Editing an antibody against a WD40 repeat protein

The starting design is an antibody Fv directed at a WD40 repeat domain-containing protein from Cyanophyceae. All structures and binding changes here are computed, not measured.

Target, possibly a single domain: MPCITPDGKFAVSGSYKTLKLWDLVTGKELTAFIGEAKMLSCAIAPDGVTVVAGDGSGRVHFLRLEGLRG

Starting design: VH: EVQLVESGGGLVKPGGSLKLSCAASGFTFSKSWMSWVRQSPEKRLEWVATIRYSSDNTYYPDSVKGRFTISRDNAKNTLYLQMSSLRSDDTAIYYCTREDFNGDDPTYWGQGTILTVSS VL: DIVVTQSPKFMSTSAGDRVSITCKARQDDDYDYNWYQQKPGQSPKLLIYRADDRHTGVPDRFTGSGSGTDFTLTISSVQSEDVADYFCQQQDLIKTTFGAGTKLELK

Computed backbone of the complex, before any changes:
């Protein structure tokens, strides 16, 4: 379920309890958000910096990809 | 149904080159991340390359970086692995895999093609 | 560069027995852990994904469990058709590593 920024340079992926931010050019994990339940879905808002993610407990998380705008 | 059919394996001497192909059908190839995974004669599984649905991003472990190049032709629904500077420890069955990141989500594997690197 | 250790390498058991195969990571990076079954002459088939989700069509005697660094595949009552090699897979978005495998046989 990875979601990719409009410029194609970054991805957010979900794992068991984590959203991970990836630099797709280098293939490196940049940071992670650790939640409480499986991350089931994510999307990047039209602004290219807001991530919305749903987890298996029904929570919705709002995260910002700070520092990525160049 | 999803099908992945690898071809192009064979016998090659050390230092040689070979290009593998994987014909894909039954899914939207141009929207899928694709990989190659190999299995040694000792049955060890090793990831060897991944390519994003656009050809701009490719990824390799250190064991093959600089020697192997993954590529794709979305118009032909075909995945490739160009291998060079081959060594005996590259001998393996090479599987083409489709990555699917959705929840109820099988990674599909082809049947494999055999590469033997031997004098 | 092996970051995951699978054990045992070999298991000989009787039909109806409960067996467990373990996959242990060096550190907890919260990767997804998957389990595969491979029968002779076939490619690997997915059994369990994301530690404990059973893939469609997999019998319920196959159970995945674990968190952190220790993950387990359990077969609650081994059947003759379960004779196979089993592999764990540690996976993130881009990179993946497989355990060395476990050969399951019946006595």
């Amino acid at each position: 379920m990875p979601c990719i920024t409009p410029d194609g340079k970054f991805a957010v992926s979900g794992s068991y309890k984590t959203l991970k931010l990836w630099d797709l050019v280098t293939g490196k994990e940049l940071t992670a958000f650790i939640g409480e339940a499986k991350m089931l879905s994510c999307a990047i808002a039209p602004d290219g910096v807001t991530v919305v993610a749903g987890d298996g407990s029904g929570r919705v998380h709002f995260l910002r990809l700070e520092g990525l705008r160049g | 149904e999803v099908q992945l059919v690898e071809s192009g394996g064979g016998l090659v001497k050390p230092g040689g080159s070979l290009k593998l192909s994987c014909a894909a059908s039954g899914f939207t190839f141009s929207k899928s991340w694709m990989s190659w995974v190999r299995q040694s004669p000792e049955k060890r599984l090793e990831w060897v390359a991944t390519i994003r649905y656009s050809s701009d991003n490719t990824y390799y472990p250190d064991s093959v970086k600089g020697r192997f190049t993954i590529s794709r032709d979305n118009a032909k629904n075909t995945l490739y692995l160009q291998m060079s500077s081959l060594r005996s420890d590259d001998t393996a069955i090479y599987y083409c895999t489709r990555e699917d990141f959705n929840g109820d989500d099988p990674t599909y594997w082809g049947q494999g093609t055999i590469l033997t690197v031997s004098s | 560069d092996i970051v995951v250790t699978q054990s045992p390498k070999f298991m000989s058991t009787s039909a109806g027995d409960r067996v467990s195969i373990t996959c242990k990571a060096r550190q907890d990076d919260d990767y997804d852990y998957n389990w595969y079954q491979q029968k002779p002459g076939q490619s690997p088939k997915l059994l369990i994904y994301r530690a404990d989700d059973r893939h469609t069509g997999v019998p319920d005697r196959f159970t995945g469990s674990g968190s952190g660094t220790d993950f387990t595949l359990t077969i609650s009552s081994v059947q003759s058709e379960d004779v196979a090699d089993y592999f764990c897979q540690q996976q993130d978005l881009i990179k993946t590593t497989f355990g060395a495998g476990t050969k399951l046989e019946l006595k």

Numbering runs sequentially along each chain. Heavy-chain CDR-H2 rests on target Ile4 and Leu24, while light-chain CDR-L3 covers target Trp22. Light-chain aspartates hydrogen-bond along the target from Ser15 to Lys20 and form salt bridges with its Lys38.

1. The first step pairs heavy-chain S32Y with light-chain Q91G, replacing residues without steady target contacts. The variant is predicted to lower affinity and is dropped. No reliable pose emerges, leaving the cause unclear.

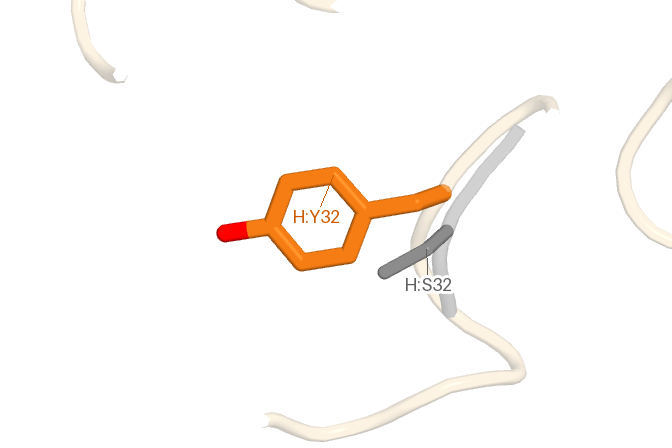
Heavy-chain S32Y is overlaid on the earlier pose, old side chain gray and new orange, with no target residue (blue in close-ups) near enough to draw. Dashes in these pictures mark polar contacts in a single prediction; some don't hold up in repeat predictions, and the text doesn't count them.

2. Light-chain A51N changes a CDR-L2 alanine with no lasting contact. In the model, this binder performs like the best design so far and is set aside. The asparagine meets target Tyr16, but light-chain Asp30 loses a hydrogen bond to target Ser15, perhaps cancelling the gain.

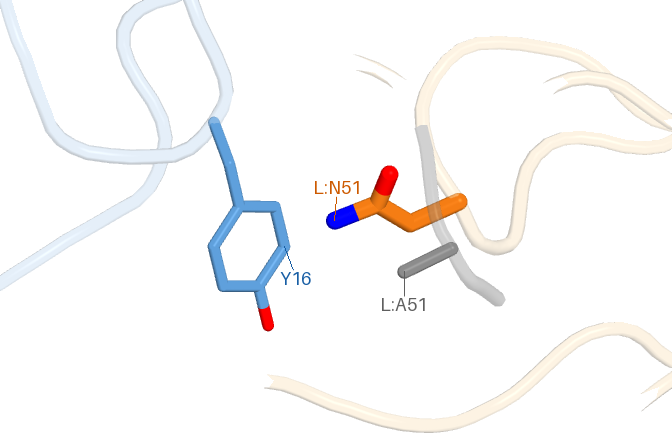
Light-chain A51N is shown with target Tyr16.

3. Heavy-chain F101N replaces a CDR-H3 residue that lies against target Pro2 and hydrogen-bonds to Met1. The edit is predicted to be a wash and is not kept. The packing disappears, but the bond, which joins two backbones, survives.

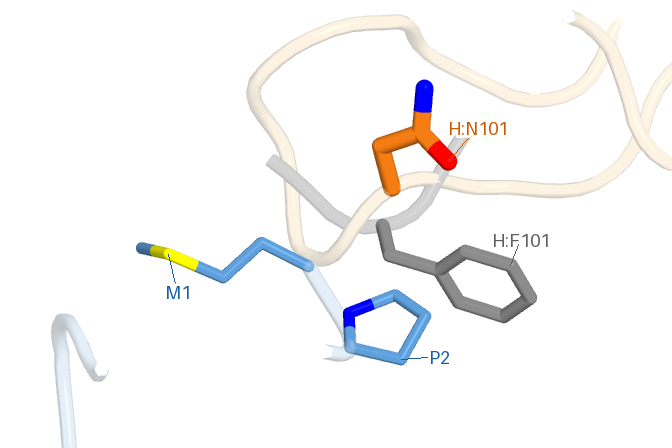
Heavy-chain F101N is shown with target Met1 and Pro2.

4. Heavy-chain E99R reverses a CDR-H3 charge that has no steady target partner. With this edit, the target is expected to be held more tightly, and it is carried forward. The arginine finds no partner either. Heavy-chain Arg52 shifts from target Leu24 to Ile4, and the backbone bond to target Met1 lapses. These contacts do not explain the gain, which may be indirect.

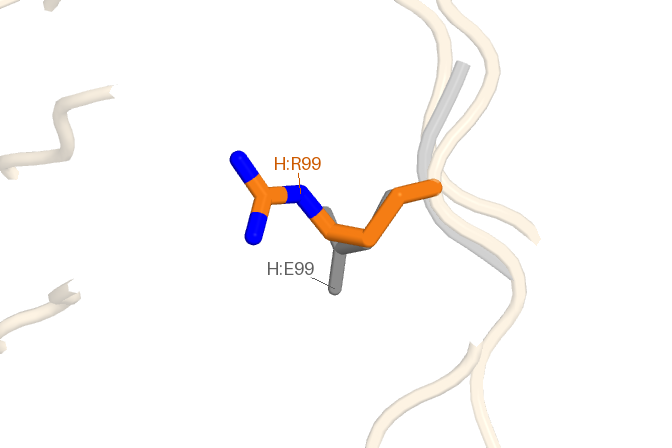
Heavy-chain E99R is shown with no target residue in range.

5. Light-chain K95R alters a CDR-L3 lysine that makes no consistent contact. The variant is predicted to preserve affinity, and lysine stays. The arginine hydrogen-bonds to the target's Gly27 backbone and light-chain Ala51 meets target Tyr16, apparently to little benefit.

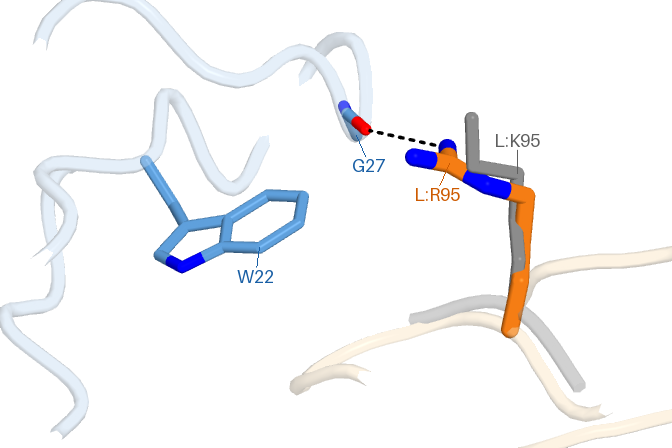
Light-chain K95R is shown with target Trp22 and Gly27.

6. Heavy-chain N57F accompanies light-chain D92N. The old asparagine touches target Leu24 and hydrogen-bonds to its backbone; the aspartate rests on target Trp22. The modelled binder underperforms the best design so far and is discarded. The Trp22 contact persists, and phenylalanine covers target Leu24 and Val25 but cannot supply the hydrogen bond. That loss, with reduced packing nearby, may be responsible.

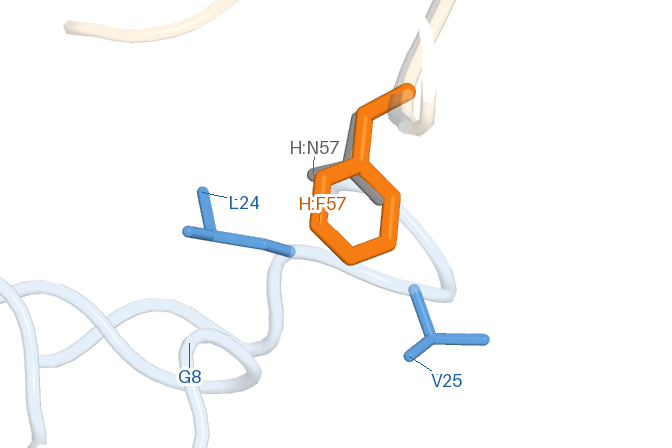
Heavy-chain N57F is shown with target Gly8, Leu24 and Val25.

7. Heavy-chain F101L and light-chain D92G replace residues lying against target Met1 and Pro2, and against Trp22, respectively. The pair is a predicted setback and is dropped. Its pose is uncertain; glycine may loosen CDR-L3, but neither edit can be singled out.

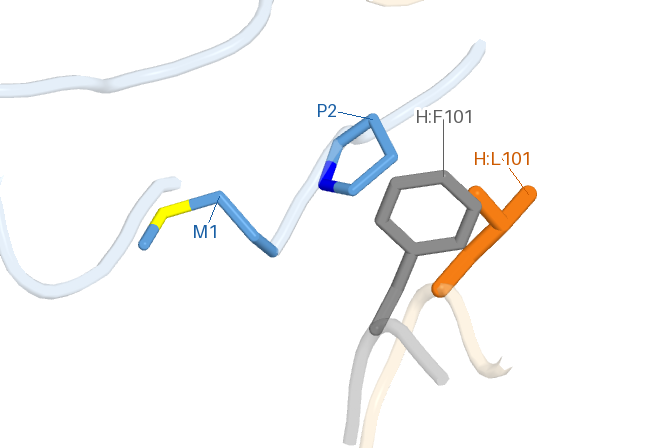
Heavy-chain F101L is shown with target Met1 and Pro2.

8. Heavy-chain Y59H comes with light-chain I94L. The tyrosine covers target Leu24 and Gly27 and hydrogen-bonds to the Leu24 backbone; the isoleucine touches target Trp22 and Gly27. Should both be adopted, a weaker hold is expected, so neither is. Leucine retains both contacts, whereas histidine only grazes Gly27, suggesting that tyrosine's reach matters.

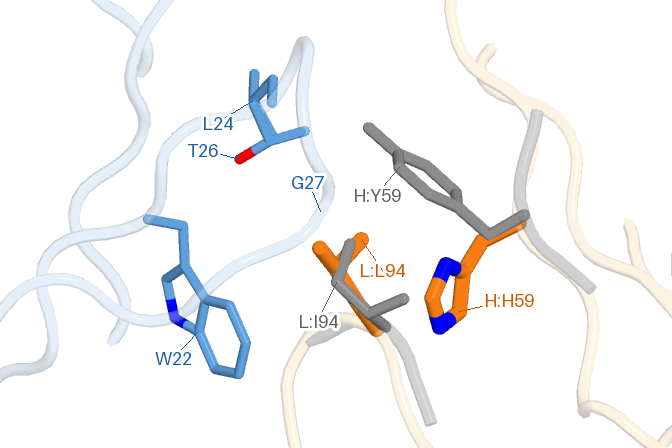
Light-chain I94L and heavy-chain Y59H are shown with target Trp22, Leu24 and Gly27.

9. Light-chain Y31F removes the hydroxyl from a CDR-L1 tyrosine that brushes target Lys20. The variant is computed to preserve affinity and is not retained. Phenylalanine only skims target Tyr16 and Lys20, so the hydroxyl probably contributes little.

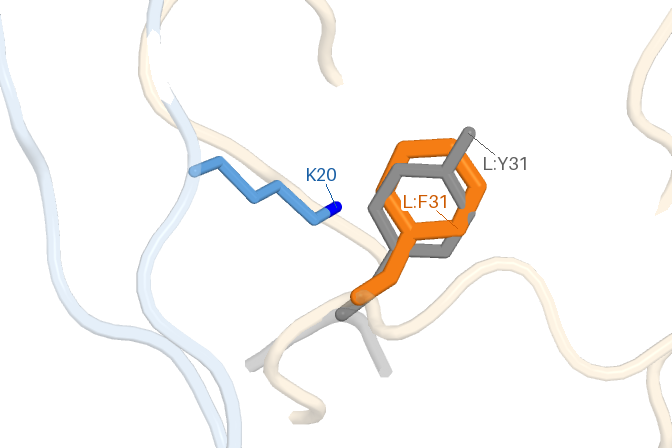
Light-chain Y31F is shown with target Lys20.

10. Heavy-chain F101L is combined with light-chain L93Y. The phenylalanine contacts target Met1 and Pro2, and the light-chain leucine nestles among target Pro2, Ser13 and Trp22. This binder is predicted to fall far below the best design so far and is rejected. No dependable pose results, though tyrosine may be too bulky for the leucine's site.

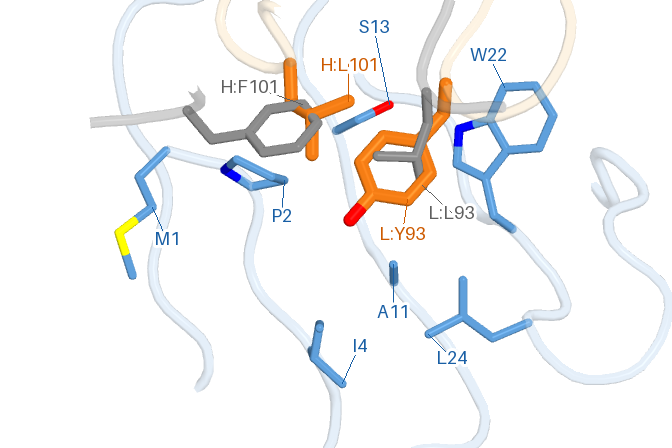
Light-chain L93Y and heavy-chain F101L are shown with target Met1, Pro2, Ser13 and Trp22.

11. Heavy-chain R52Q replaces a CDR-H2 arginine that touches target Ile4 and hydrogen-bonds to the Gly8 backbone. The prediction is a wash, so arginine remains. Glutamine scarcely reaches target Ile4 and Leu24, and heavy-chain Asn57 loses its hydrogen bond. The contacts do not explain this tolerance.

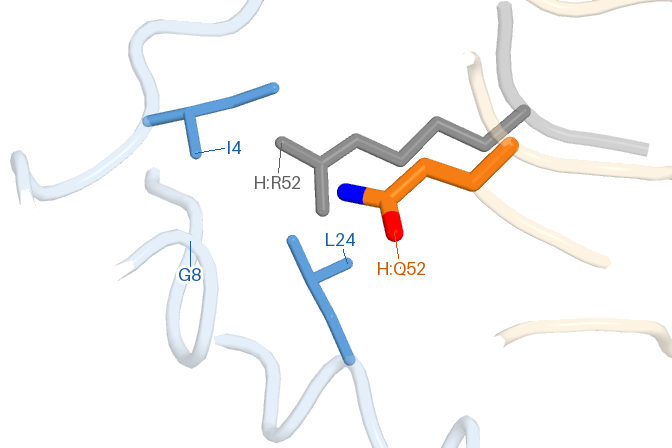
Heavy-chain R52Q is shown with target Ile4, Gly8 and Leu24.

12. Light-chain Y31D/A51N changes the tyrosine grazing target Lys20 and the alanine without a steady contact. With these edits, a tighter hold is predicted, and both are adopted. The aspartate forms a salt bridge with Lys20, while the asparagine and light-chain Arg50 engage target Tyr16, although light-chain Asp30 loses bonds to target Ser15 and Lys20. Since A51N alone is neutral in step 2, the charge pairing is the likelier cause, though the edits may cooperate.

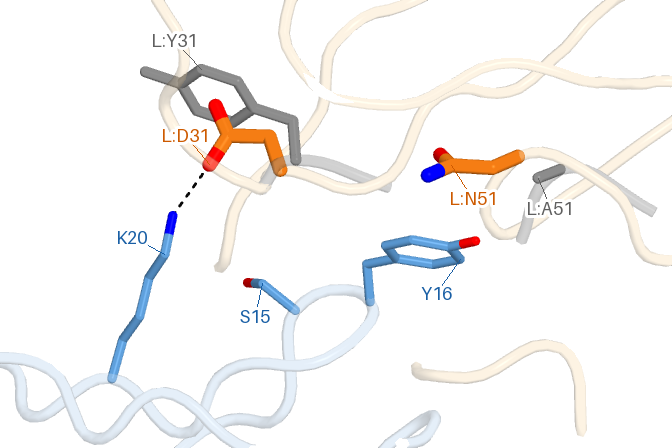
Light-chain Y31D/A51N is shown with target Ser15, Tyr16 and Lys20.

13. Light-chain D30E/D92N alters two aspartates. The first touches target Tyr16 and Thr18 and hydrogen-bonds to Lys17 and Thr18; the second lies on target Trp22. The variant is predicted to enhance affinity and is carried forward. Glutamate gives up Tyr16 and Lys17, keeps Thr18 and regains a backbone hydrogen bond to Lys20, while asparagine stays on Trp22. Either the restored bond or the removal of charge beside that ring could help.

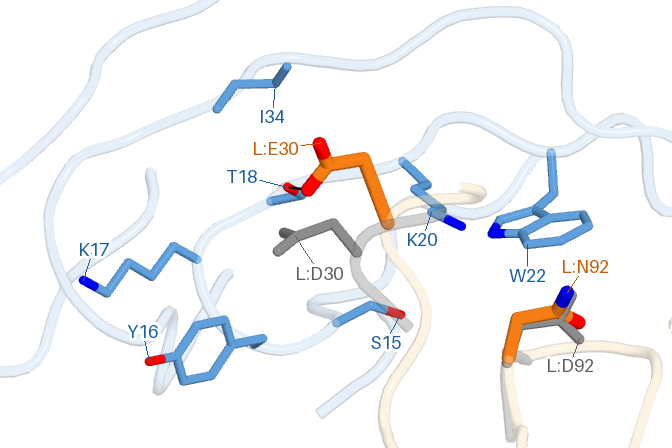
Light-chain D30E/D92N is shown with target Thr18, Lys20 and Trp22.

14. Heavy-chain Y53I replaces a CDR-H2 ring resting on target Ile4. The modelled binder matches the best design so far and is set aside. Isoleucine makes no steady contact, and heavy-chain Asn57 releases target Leu24. Heavy-chain Arg52 moves from Ile4 onto that leucine, possibly compensating.

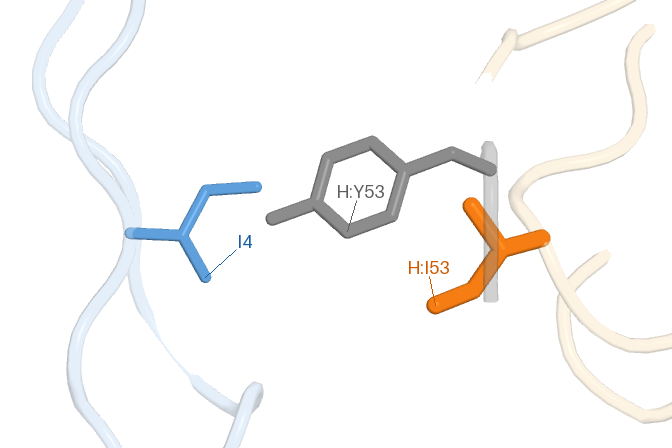
Heavy-chain Y53I is shown with target Ile4.

15. Heavy-chain N57S/N102I changes the asparagine bonded to target Leu24 and a CDR-H3 asparagine that brushes target Met1. The pair is a computed setback and is dropped. Isoleucine reaches target Gly14, Met39, Leu40 and Ser41, but serine hardly meets Leu24, and heavy-chain Tyr59 stops packing there. The losses around Leu24 may outweigh the added surface.

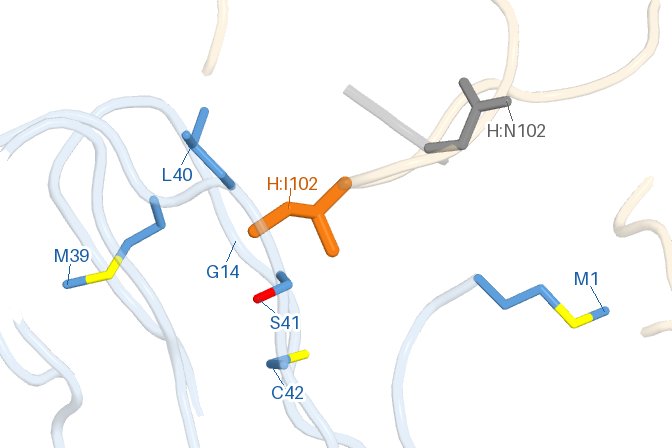
Heavy-chain N102I is shown with target Gly14, Met39, Leu40 and Ser41.

16. Heavy-chain Y59R and light-chain E30P replace the tyrosine over target Leu24 and Gly27 and the glutamate bonded to target Thr18 and Lys20. Should they be adopted, a far weaker hold is predicted, so both are rejected. Arginine bonds to the target's Leu24 and Val25 backbones but lacks the ring's packing. Proline, with neither a carboxylate nor a backbone NH, only touches Thr18. Light-chain Asp29 trades its backbone bond to Lys20 for a salt bridge and approaches the like-charged target Glu29. Both edits plausibly contribute.

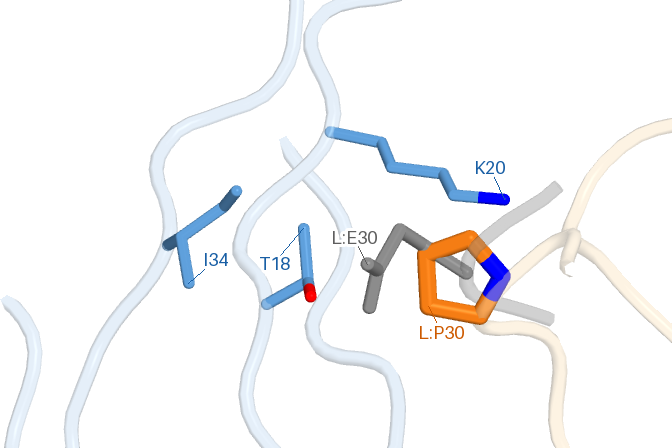
Light-chain E30P is shown with target Thr18, Lys20 and Ile34.

The best design overall comes from step 13 and carries heavy-chain E99R with light-chain D30E/Y31D/A51N/D92N. It is predicted to bind far better than the start, with moderate confidence in the modelled interface.

Final design: VH: EVQLVESGGGLVKPGGSLKLSCAASGFTFSKSWMSWVRQSPEKRLEWVATIRYSSDNTYYPDSVKGRFTISRDNAKNTLYLQMSSLRSDDTAIYYCTRRDFNGDDPTYWGQGTILTVSS VL: DIVVTQSPKFMSTSAGDRVSITCKARQDDEDDYNWYQQKPGQSPKLLIYRNDDRHTGVPDRFTGSGSGTDFTLTISSVQSEDVADYFCQQQNLIKTTFGAGTKLELK

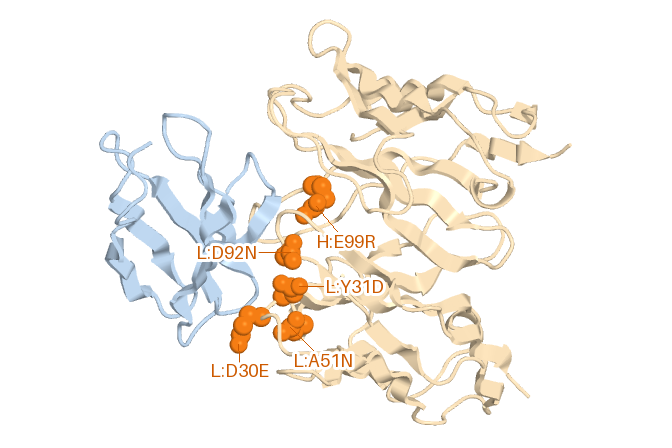
The final complex shows the target in pale blue, the binder in pale orange and the changed side chains as orange spheres.

Against this target, the predictions favor an acidic light-chain surface: Asp31 facing target Lys20, Asp52 and Asp53 facing target Lys38, and Glu30 bonding to target Thr18. Around target Trp22, they favor the aliphatic light-chain Leu93 and Ile94, with neutral Asn92 supported only in combination with Glu30. On the heavy chain, they favor Asn57 and Tyr59, which both pack against target Leu24 and hydrogen-bond to its backbone, and arginine over glutamate at position 99. Heavy-chain positions 52, 53 and 101 each tolerate the single edit tried.

The changes to avoid, all inferred from paired edits, are disrupting heavy-chain positions 57 and 59 or giving the light chain a bulky ring at 93, glycine at 91 or 92, or proline at 30. Extra contacts alone do not ensure better predicted binding.